# A nanobody on the helical face of a restriction endonuclease S subunit

The starting design is a nanobody that lays its three CDR loops and part of its framework across a mostly helical surface of subunit S of a bacterial restriction endonuclease.

Target sequence: GEIGELTSSKRIYLSDYVDDGIPFYRGKEISELKQKIQPKDILYISSQLYNEYKIRYGVPEINDILITAVGTLGNILVIKNKEPFYFKDGNLIWFKNIIFDSNFVAYLLEINKKGIELSAIGSSQKALTMVELKKLSFQFPSIAEQNKIASFLLLVDER

Starting nanobody: EVQLVESGGGLVQPGGSLRLSCAASGRTSGTIAVGWYRQAPGKGRELVAGIIVIGDRIGYADSVKGRFTISRDNAKNTLYLQMNSLRPEDTAVYYCAFIKLGRSGGSFTLDDYWGQGTLVTVSS

Modelled complex:
């Protein structure tokens, strides 16, 4: 079965931006966060809009993965803090409801990233597509294989 | 393709300490988890300390928390278990285990490797 859900955010329009509020990240900010660089000059949306989208569509949560969908190398970020944010559609792919360890899922995506680049449409377009990411999700270990590390995963969980 | 050799077991009095070593050789690239299991006579094998390599996450069984410390020396390809404040119930054969990422039939596999074990006896 699928190890999680690959989707995107809902579109935010220019008129929805506010001077201060919930951070709204683009691919640039996600790449900076992956590199542990604090983003500057970020965009914001209102808390009211964020909460509406949270209820209607869901928002990024701890252990979800964000993947930059353009560029030579897709940046793969595992969300590890609780601070609320939303993000731009079109440039980011959202992997949520992951039923395995998210760090392992991100690792498996990283080691297959070169194959993704070579299979990009037109060779001159180096972008991750939803189709290519779904192909990789079917390469994840079976439940029987996952059971081999289940004890490790339980051991490292804080209760 | 990975060979593991444990050492450092022996006889020790309650309250004492031992340090176990697990020397890894061969193809250790792709290792995603390493840990120490123990098996007391007549009982099943249990994981007592483990490291998930990605994210460097460490965990311990409740029965050994605060007494045992797992660590790695990547330059020497060696896994350690420092065991302090030992109790008679810690008596067991201790095994190190490595789990590597592999492939079979187009899917990832998780291949486990085990050493021969080292006996720890805690008795007065």
């Amino acid at each position: 079965g699928e190890i999680g859900e690959l989707t995107s955010s809902k579109r935010i329009y220019l008129s929805d931006y506010v001077d201060d509020g919930i951070p709204f990240y683009r691919g640039k900010e996600i790449s900076e966060l992956k590199q542990k660089i604090q983003p500057k000059d970020i965009l914001y949306i209102s808390s009211q809009l964020y909460n509406e989208y949270k209820i209607r569509y869901g928002v990024p949560e701890i252990n979800d993965i964000l993947i930059t969908a353009v560029g030579t190398l897709g940046n793969i970020l595992v969300i590890k803090n609780k601070e609320p944010f939303y993000f731009k559609d079109g440039n980011l792919i959202w992997f949520k409801n992951i039923i395995f360890d998210s760090n392992f899922v991100a690792y498996l995506l990283e080691i297959n990233k070169k194959g993704i680049e070579l299979s990009a449409i037109g060779s001159s377009q180096k972008a991750l597509t939803m189709v290519e990411l779904k192909k990789l999700s079917f390469q994840f270990p079976s439940i029987a294989e996952q059971n081999k590390i289940a004890s490790f995963l339980l051991l490292v969980d804080e209760r | 393709e990975v060979q593991l050799v444990e050492s450092g077991g022996g006889l020790v009095q309650p309250g004492g300490s031992l340090r176990l070593s697990c020397a890894a050789s061969g193809r250790t690239s792709g290792t995603i988890a390493v840990g120490w299991y123990r098996q007391a006579p007549g009982k099943g094998r249990e994981l007592v300390a483990g490291i998930i390599v990605i994210g460097d996450r460490i965990g311990y069984a409740d029965s050994v928390k605060g007494r045992f410390t797992i660590s790695r020396d990547n330059a020497k390809n060696t896994l350690y278990l420092q065991m302090n404040s030992l109790r008679p119930e810690d008596t067991a054969v201790y095994y190190c285990a490595f789990i590597k990422l592999g492939r079979s039939g187009g899917s990832f596999t998780l291949d486990d490797y085990w050493g021969q074990g080292t006996l720890v006896t805690v008795s007065s």

Numbering is sequential along each chain and follows no antibody scheme. Every structure and every effect on binding described here is computed, not measured.

The target's F152 lies against binder residues A33, Y37, L47, I52 and I99. CDR2 also covers the target's N103, F104 and Y107, and its R57 forms a salt bridge with target D101. In CDR3, F108 and L110 lie along a stretch running from the target's L108 to its I149. Each round mutates the best nanobody so far, called the parent, and is compared with it.

## CDR1, CDR2 and the surface around F152

Round 1 makes V34W and I52F. V34 in CDR1 only grazes target F152, while I52 in CDR2 packs against F152, L153 and V156. With both applied, binding is predicted to go up, and the variant becomes the parent. W34 remains peripheral, but F52 reaches target I149 while keeping L153 and V156, though not F152. Binder D112 gains a salt bridge to target K148, and binder L110 loses some packing. A broad ring plausibly suits this hydrophobic surface, although neither mutation can be credited alone.

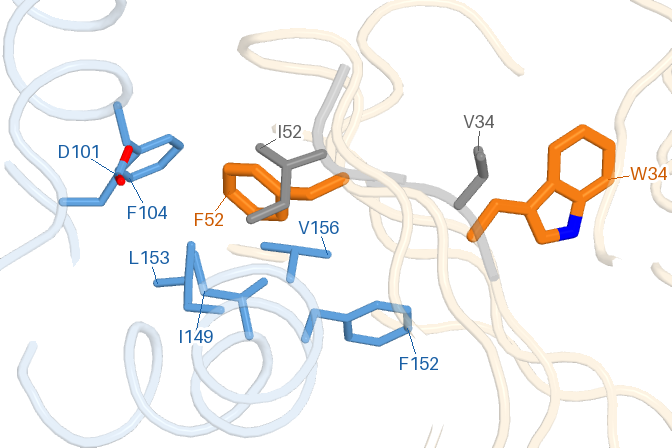
I52F and V34W are shown near target F104, I149, F152, L153 and V156, with old side chains gray, new ones orange and target residues blue. Dashes in these pictures mark polar contacts in a single prediction; the description keeps to bonds found in a majority of the models.

Round 2 makes T31I and I54P. T31 in CDR1 has no steady contact, and I54 in CDR2 rests on target N103, F104 and Y107. With these in place, predicted binding is stronger, and both are carried forward. I31 brushes target Y107, and P54 keeps the partners that isoleucine had. Binder F52 now meets target F152, and binder D62 pairs with target R159. Proline may hold CDR2 in a useful shape, but its share of the gain is unknown.

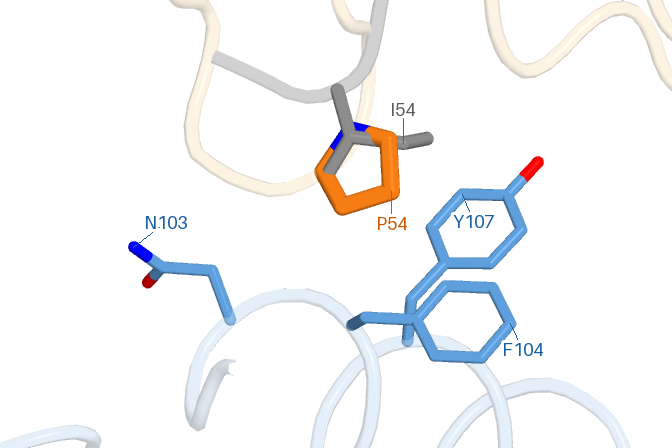
I54P is shown beside target N103, F104 and Y107.

Round 3 makes G55Y and I99V. G55 in CDR2 barely meets target N103, and I99 in CDR3 packs against target I149 and F152. Predicted affinity falls sharply, so the parent stays. Y55 hydrogen-bonds to target D101 and the F104 backbone, but binder R57 loses its D101 salt bridge and pairs with E158. Both V99 and binder F52 lose target F152. The new contacts seem a poor trade for those displaced.

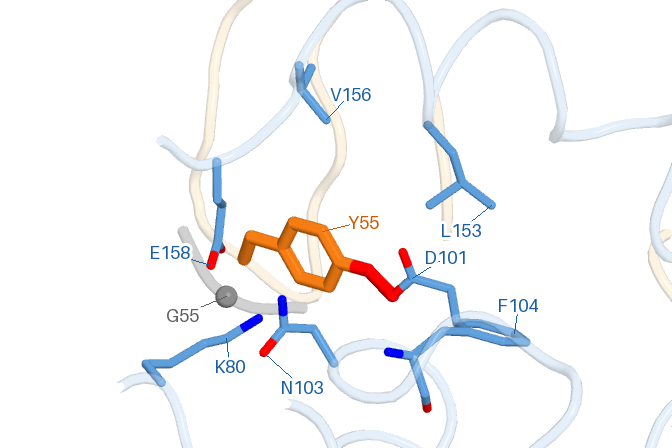
G55Y is shown among target D101, N103, F104, L153 and V156.

Round 4 makes G35A and R103K. G35 in CDR1 skims target F152, and R103 in CDR3 hydrogen-bonds to target N112. The modelled interface is plausibly as stable as before, and the parent is retained. A35 packs against F152, while K103 gives up the hydrogen bond and only brushes target Q139. Either both changes matter little or a gain offsets a loss.

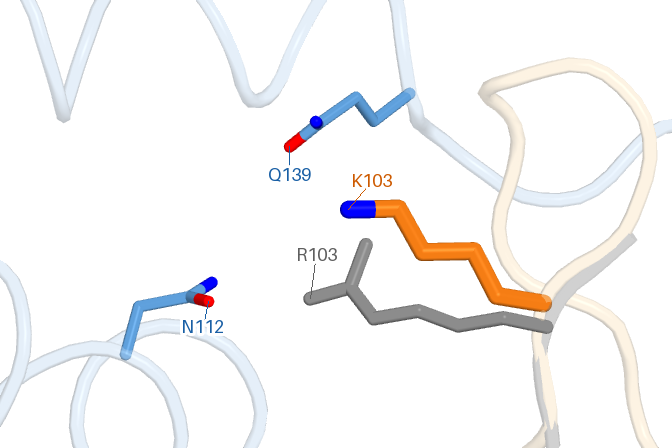
R103K is shown near target N112 and Q139.

Round 5 makes F52P alone, replacing the ring that spans target I149, F152, L153 and V156. The variant's predicted binding is judged far worse, and it is dropped. No reliable bound arrangement emerges. Proline lacks the reach of phenylalanine and also restricts the backbone, so lost packing and a distorted CDR2 are both likely causes.

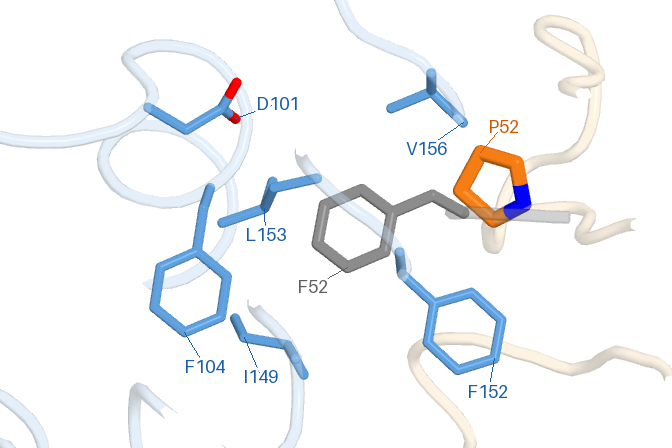
F52P is laid onto the earlier design's pose, beside target I149, F152, L153 and V156.

## The surface around Y107 and its neighbours

Round 6 makes L101I and L110Y, both in CDR3. L101 touches target Y107, L108 and I111. L110 packs against target F104, E145 and I149, with backbone hydrogen bonds to E145 and K148. Binding is expected to go down steeply, and neither mutation is kept. I101 trades Y107 for F104, while Y110 reaches P141 but loses I149 and the bond to E145. Tyrosine may be too bulky or polar here, though the altered branching at 101 could also contribute.

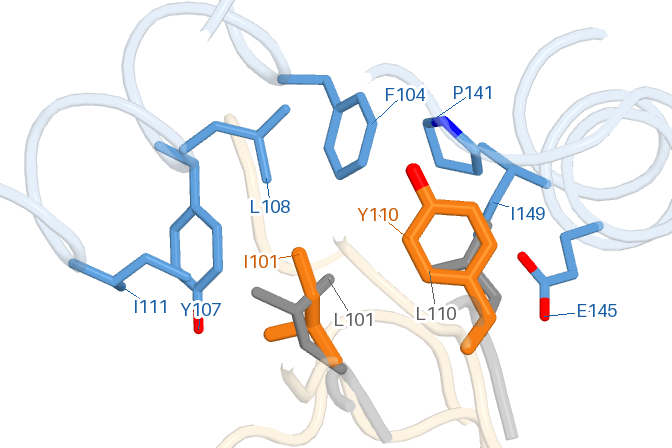
L110Y and L101I are shown against target F104, Y107, L108, I111, P141, E145 and I149.

Round 7 makes W34I and L101M. W34 is at the fringe of target F152, and L101 lies on target Y107, L108 and I111. Predicted binding is weaker than for the parent, which stays. I34 is just as peripheral, M101 exchanges I111 for F104, and binder F52 slips off target F152. Leucine may fit its site better, or tryptophan may support the loops from within the nanobody.

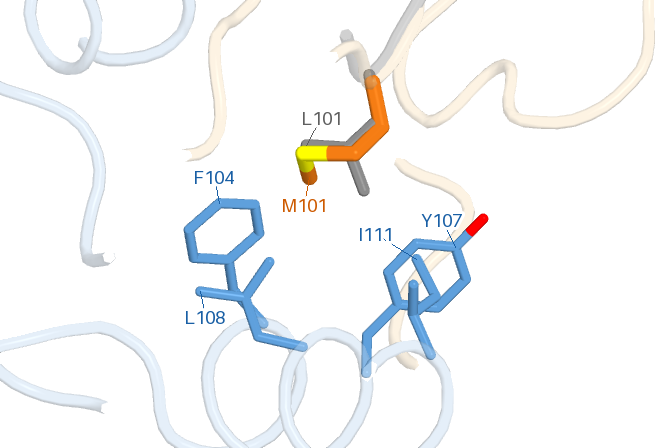
L101M is shown with target F104, Y107, L108 and I111.

Round 8 makes W34V and F52I, restoring the starting residues. W34 hardly touches the target, whereas F52 covers its I149, F152, L153 and V156. Predicted affinity falls, and the reversion is set aside. V34 remains marginal, and I52 fails to reach I149. This agrees with round 1 and suggests that the ring's reach matters, but again the two positions change together.

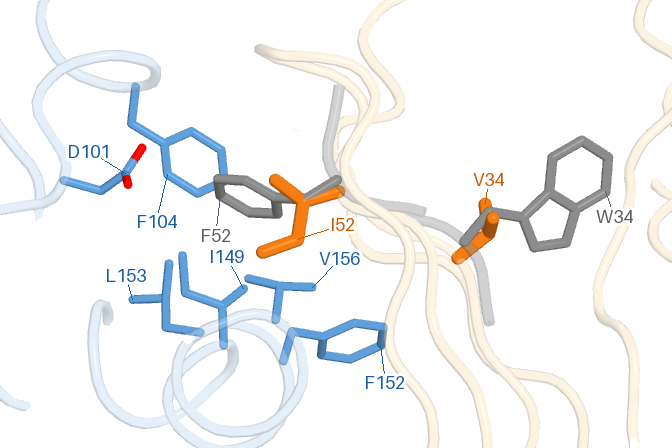
F52I and W34V are shown near target I149, F152, L153 and V156.

Round 9 makes G30V, at a CDR1 position with no steady target contact. The modelled interface is plausibly more stable, and this variant becomes the parent. V30 packs against target Y107, as binder V53 now does too. The gain belongs to this single mutation and probably comes from covering the tyrosine ring with nonpolar groups. Binder D62 loses its salt bridge to target R159, which therefore looks dispensable.

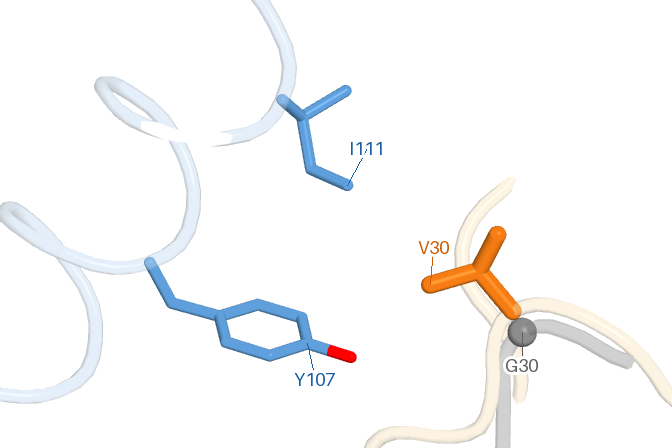
G30V is shown beside target Y107 and I111.

## Along CDR2

Round 10 makes P54I and G59Y. P54 sits on target N103, F104 and Y107, and G59 lightly touches target L155 and V156. Predicted binding is judged far worse, with no dependable pose, and the parent stands. Earlier designs accommodated isoleucine at 54, so suspicion falls on the large ring at 59, where space may be short. The pairing leaves this unproven.

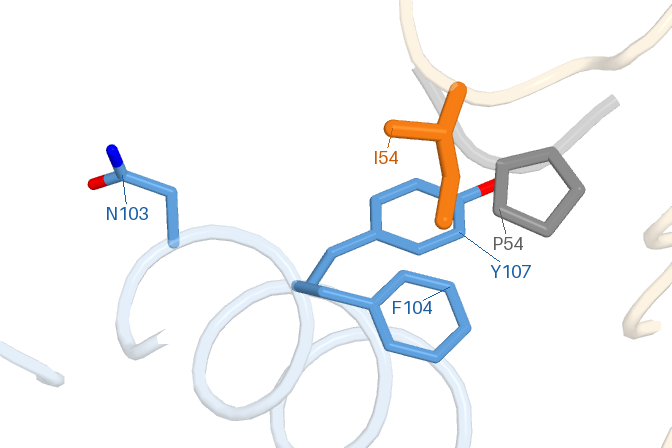
P54I is shown with target N103, F104 and Y107.

Round 11 makes I51G, at a CDR2 residue that barely reaches target F152. Binding is predicted to go down, and I51 is retained. G51 is equally remote, yet binder F52 loses target F152, and binder I31 loses a backbone hydrogen bond to target Y107. Isoleucine probably braces the loops, so removing it unsettles residues that do touch the target.

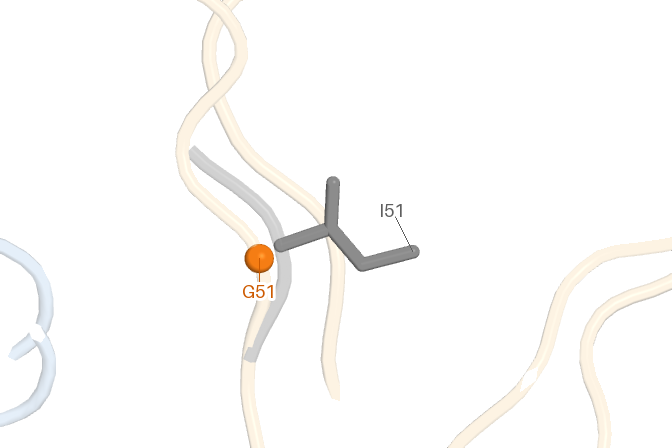
I51G is shown with no target residue close enough to be drawn.

Round 12 makes G55N and S107D. G55 grazes target N103, and S107 in CDR3 rests against target Q139. With both in place, predicted binding is much weaker, and the parent stays. N55 packs on N103, but D107 only skims target F138 and Q139. Binder F52 loses target F104 and F152, and binder V53 leaves target Y107. As in round 3, a side chain at 55 may disturb CDR2, though the new charge could also be costly.

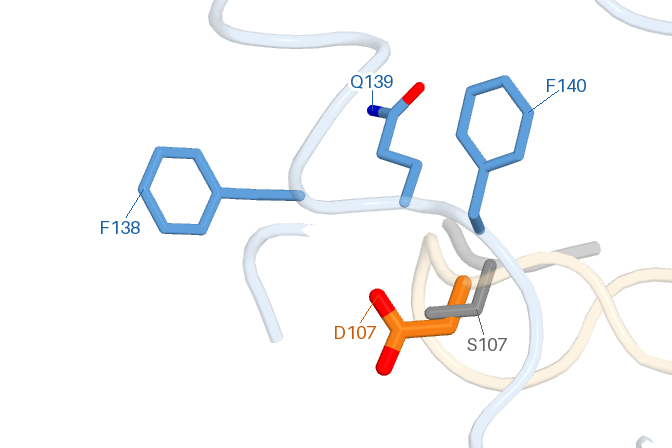
S107D is shown near target F138, Q139 and F140.

Round 13 makes P54N and G59A, again changing the proline on target N103, F104 and Y107 and the glycine near target L155 and V156. Predicted affinity drops greatly, no convincing complex forms, and both are discarded. Asparagine may be too polar for the aromatic patch, or position 59 may lack room even for a methyl group.

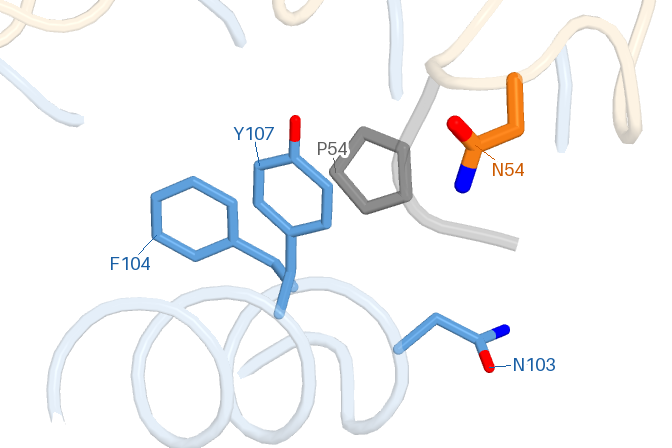
P54N is laid onto the earlier design's pose, beside target N103, F104 and Y107.

## CDR3 and its partner loops

Round 14 makes L110F and D112E. L110 packs against target F104, P141, E145 and I149, and D112 forms a salt bridge with target K148. The modelled interface is plausibly less stable, so the parent is kept. F110 preserves leucine's contacts and adds Q146 and K148, but E112 touches K148 without the salt bridge. Binder F52 loses target F104 and F152. The larger residues may upset a fit that was already close.

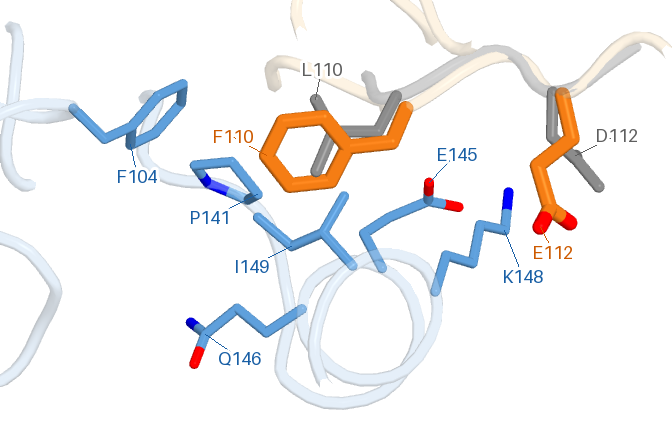
L110F and D112E are shown with target F104, P141, E145, Q146, K148 and I149.

Round 15 makes G55Q and L110N. G55 lies just within reach of target N103, and L110 covers target F104, P141, E145 and I149. Predicted binding is judged far worse, and the variant, which has no trustworthy pose, is dropped. Asparagine would put a polar amide on a largely nonpolar site, and glutamine may crowd CDR2. Either could explain the result.

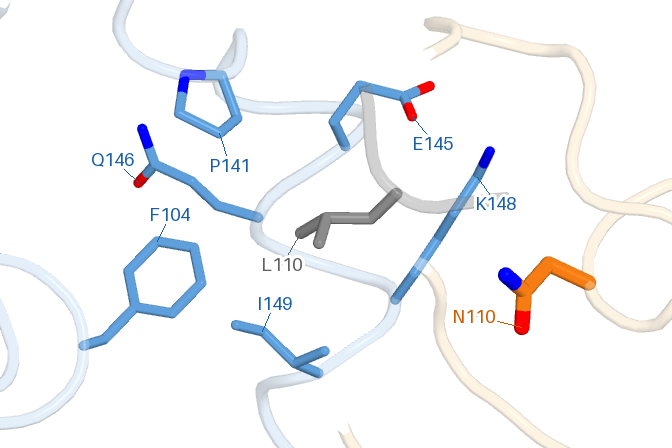
L110N is laid onto the earlier design's pose, among target F104, P141, E145, K148 and I149.

Round 16 makes F108T in CDR3. F108 packs against target L108, I111, N112, Q139 and P141, and its backbone hydrogen-bonds to that of Q139. Binding is expected to go down, and phenylalanine stays. T108 keeps the backbone pairing and P141, and adds a hydrogen bond to the Q139 backbone, but no longer reaches L108, I111 or N112. The added bond apparently cannot replace the ring's packing.

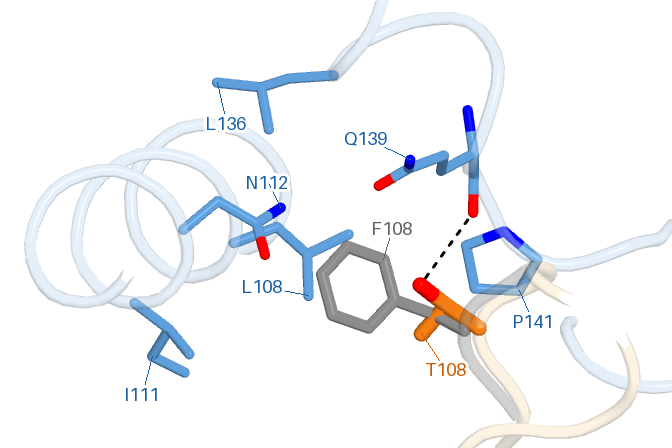
F108T is shown with target L108, I111, N112, Q139 and P141.

Round 17 makes I31T and F52I. I31 has a backbone hydrogen bond to target Y107, and F52 spans target F104, I149, F152, L153 and V156. Predicted binding is weaker than for the parent, which is retained. T31 only brushes Y107, I52 misses F104 and I149, and binder L101 and F108 both lose target I111. Isoleucine at 52 again looks too short, though the change at 31 may share the cost.

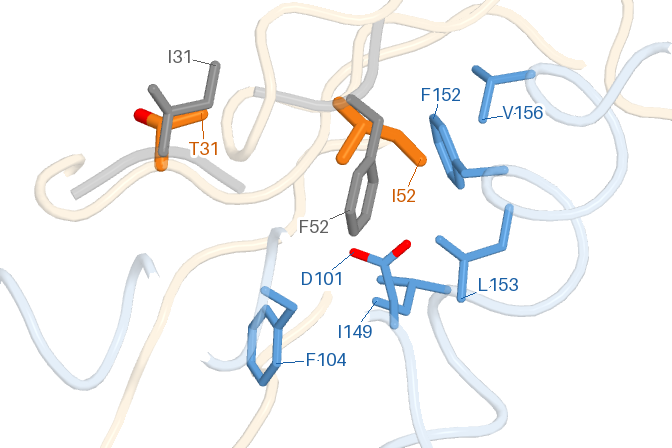
F52I and I31T are shown near target F104, I149, F152, L153 and V156.

Round 18 makes G55L and D111E. G55 barely contacts target N103, and D111 in CDR3 sits near the like-charged target E145. Predicted affinity falls sharply, and neither is adopted. E111 has no steady contact, and L55 packs on N103, but binder F52 loses target F104 and F152, and binder I31 loses its bond to target Y107. Every replacement of G55 accompanies a large loss, suggesting that the loop needs glycine's small size or backbone freedom, although none is tested alone.

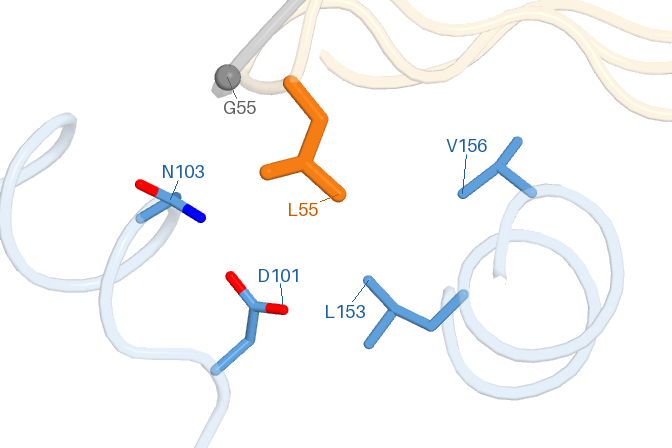
G55L is shown among target D101, N103, L153 and V156.

## The whole interface

The best design is the round 9 variant, carrying G30V, T31I, V34W, I52F and I54P. Its interface is modelled with confidence, and its predicted binding is far better than that of the start.

Final nanobody: EVQLVESGGGLVQPGGSLRLSCAASGRTSVIIAWGWYRQAPGKGRELVAGIFVPGDRIGYADSVKGRFTISRDNAKNTLYLQMNSLRPEDTAVYYCAFIKLGRSGGSFTLDDYWGQGTLVTVSS

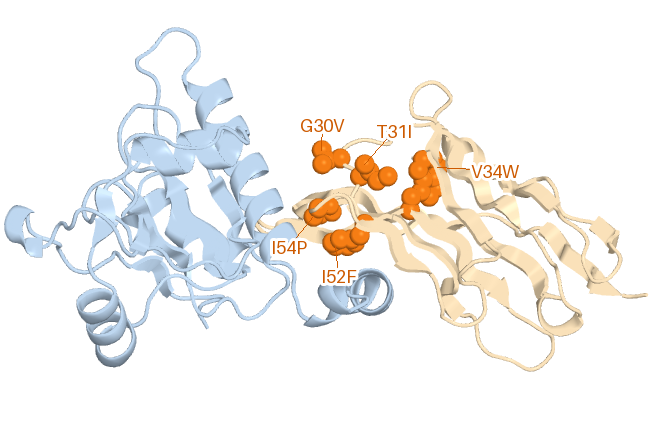
The final complex is shown with the target pale blue, the binder pale orange and the side chains that differ from the start as orange spheres.

The predictions favor close nonpolar coverage of the target's helices. At binder position 52 they favor phenylalanine, spanning target F104, I149, F152, L153 and V156, with binder A33, Y37, L47 and I99 also surrounding F152. Target Y107 is best served by compact hydrophobic residues, most clearly binder V30, alongside I32, V53 and P54. In CDR3, the preference is for an aromatic ring at 108 and, less certainly, leucines at 101 and 110. Salt bridges from binder R57 to target D101 and from binder D112 to target K148 accompany this core, though neither is tested alone.

The predictions disfavor proline at binder position 52, threonine at 108 and loss of the supporting side chain at 51. On the evidence of paired mutations, they also discourage replacing the glycines at 55 and 59, or putting a polar or bulkier residue at 110. A new contact is a poor bargain on this target when it comes at the expense of the packing around F104, Y107 and F152.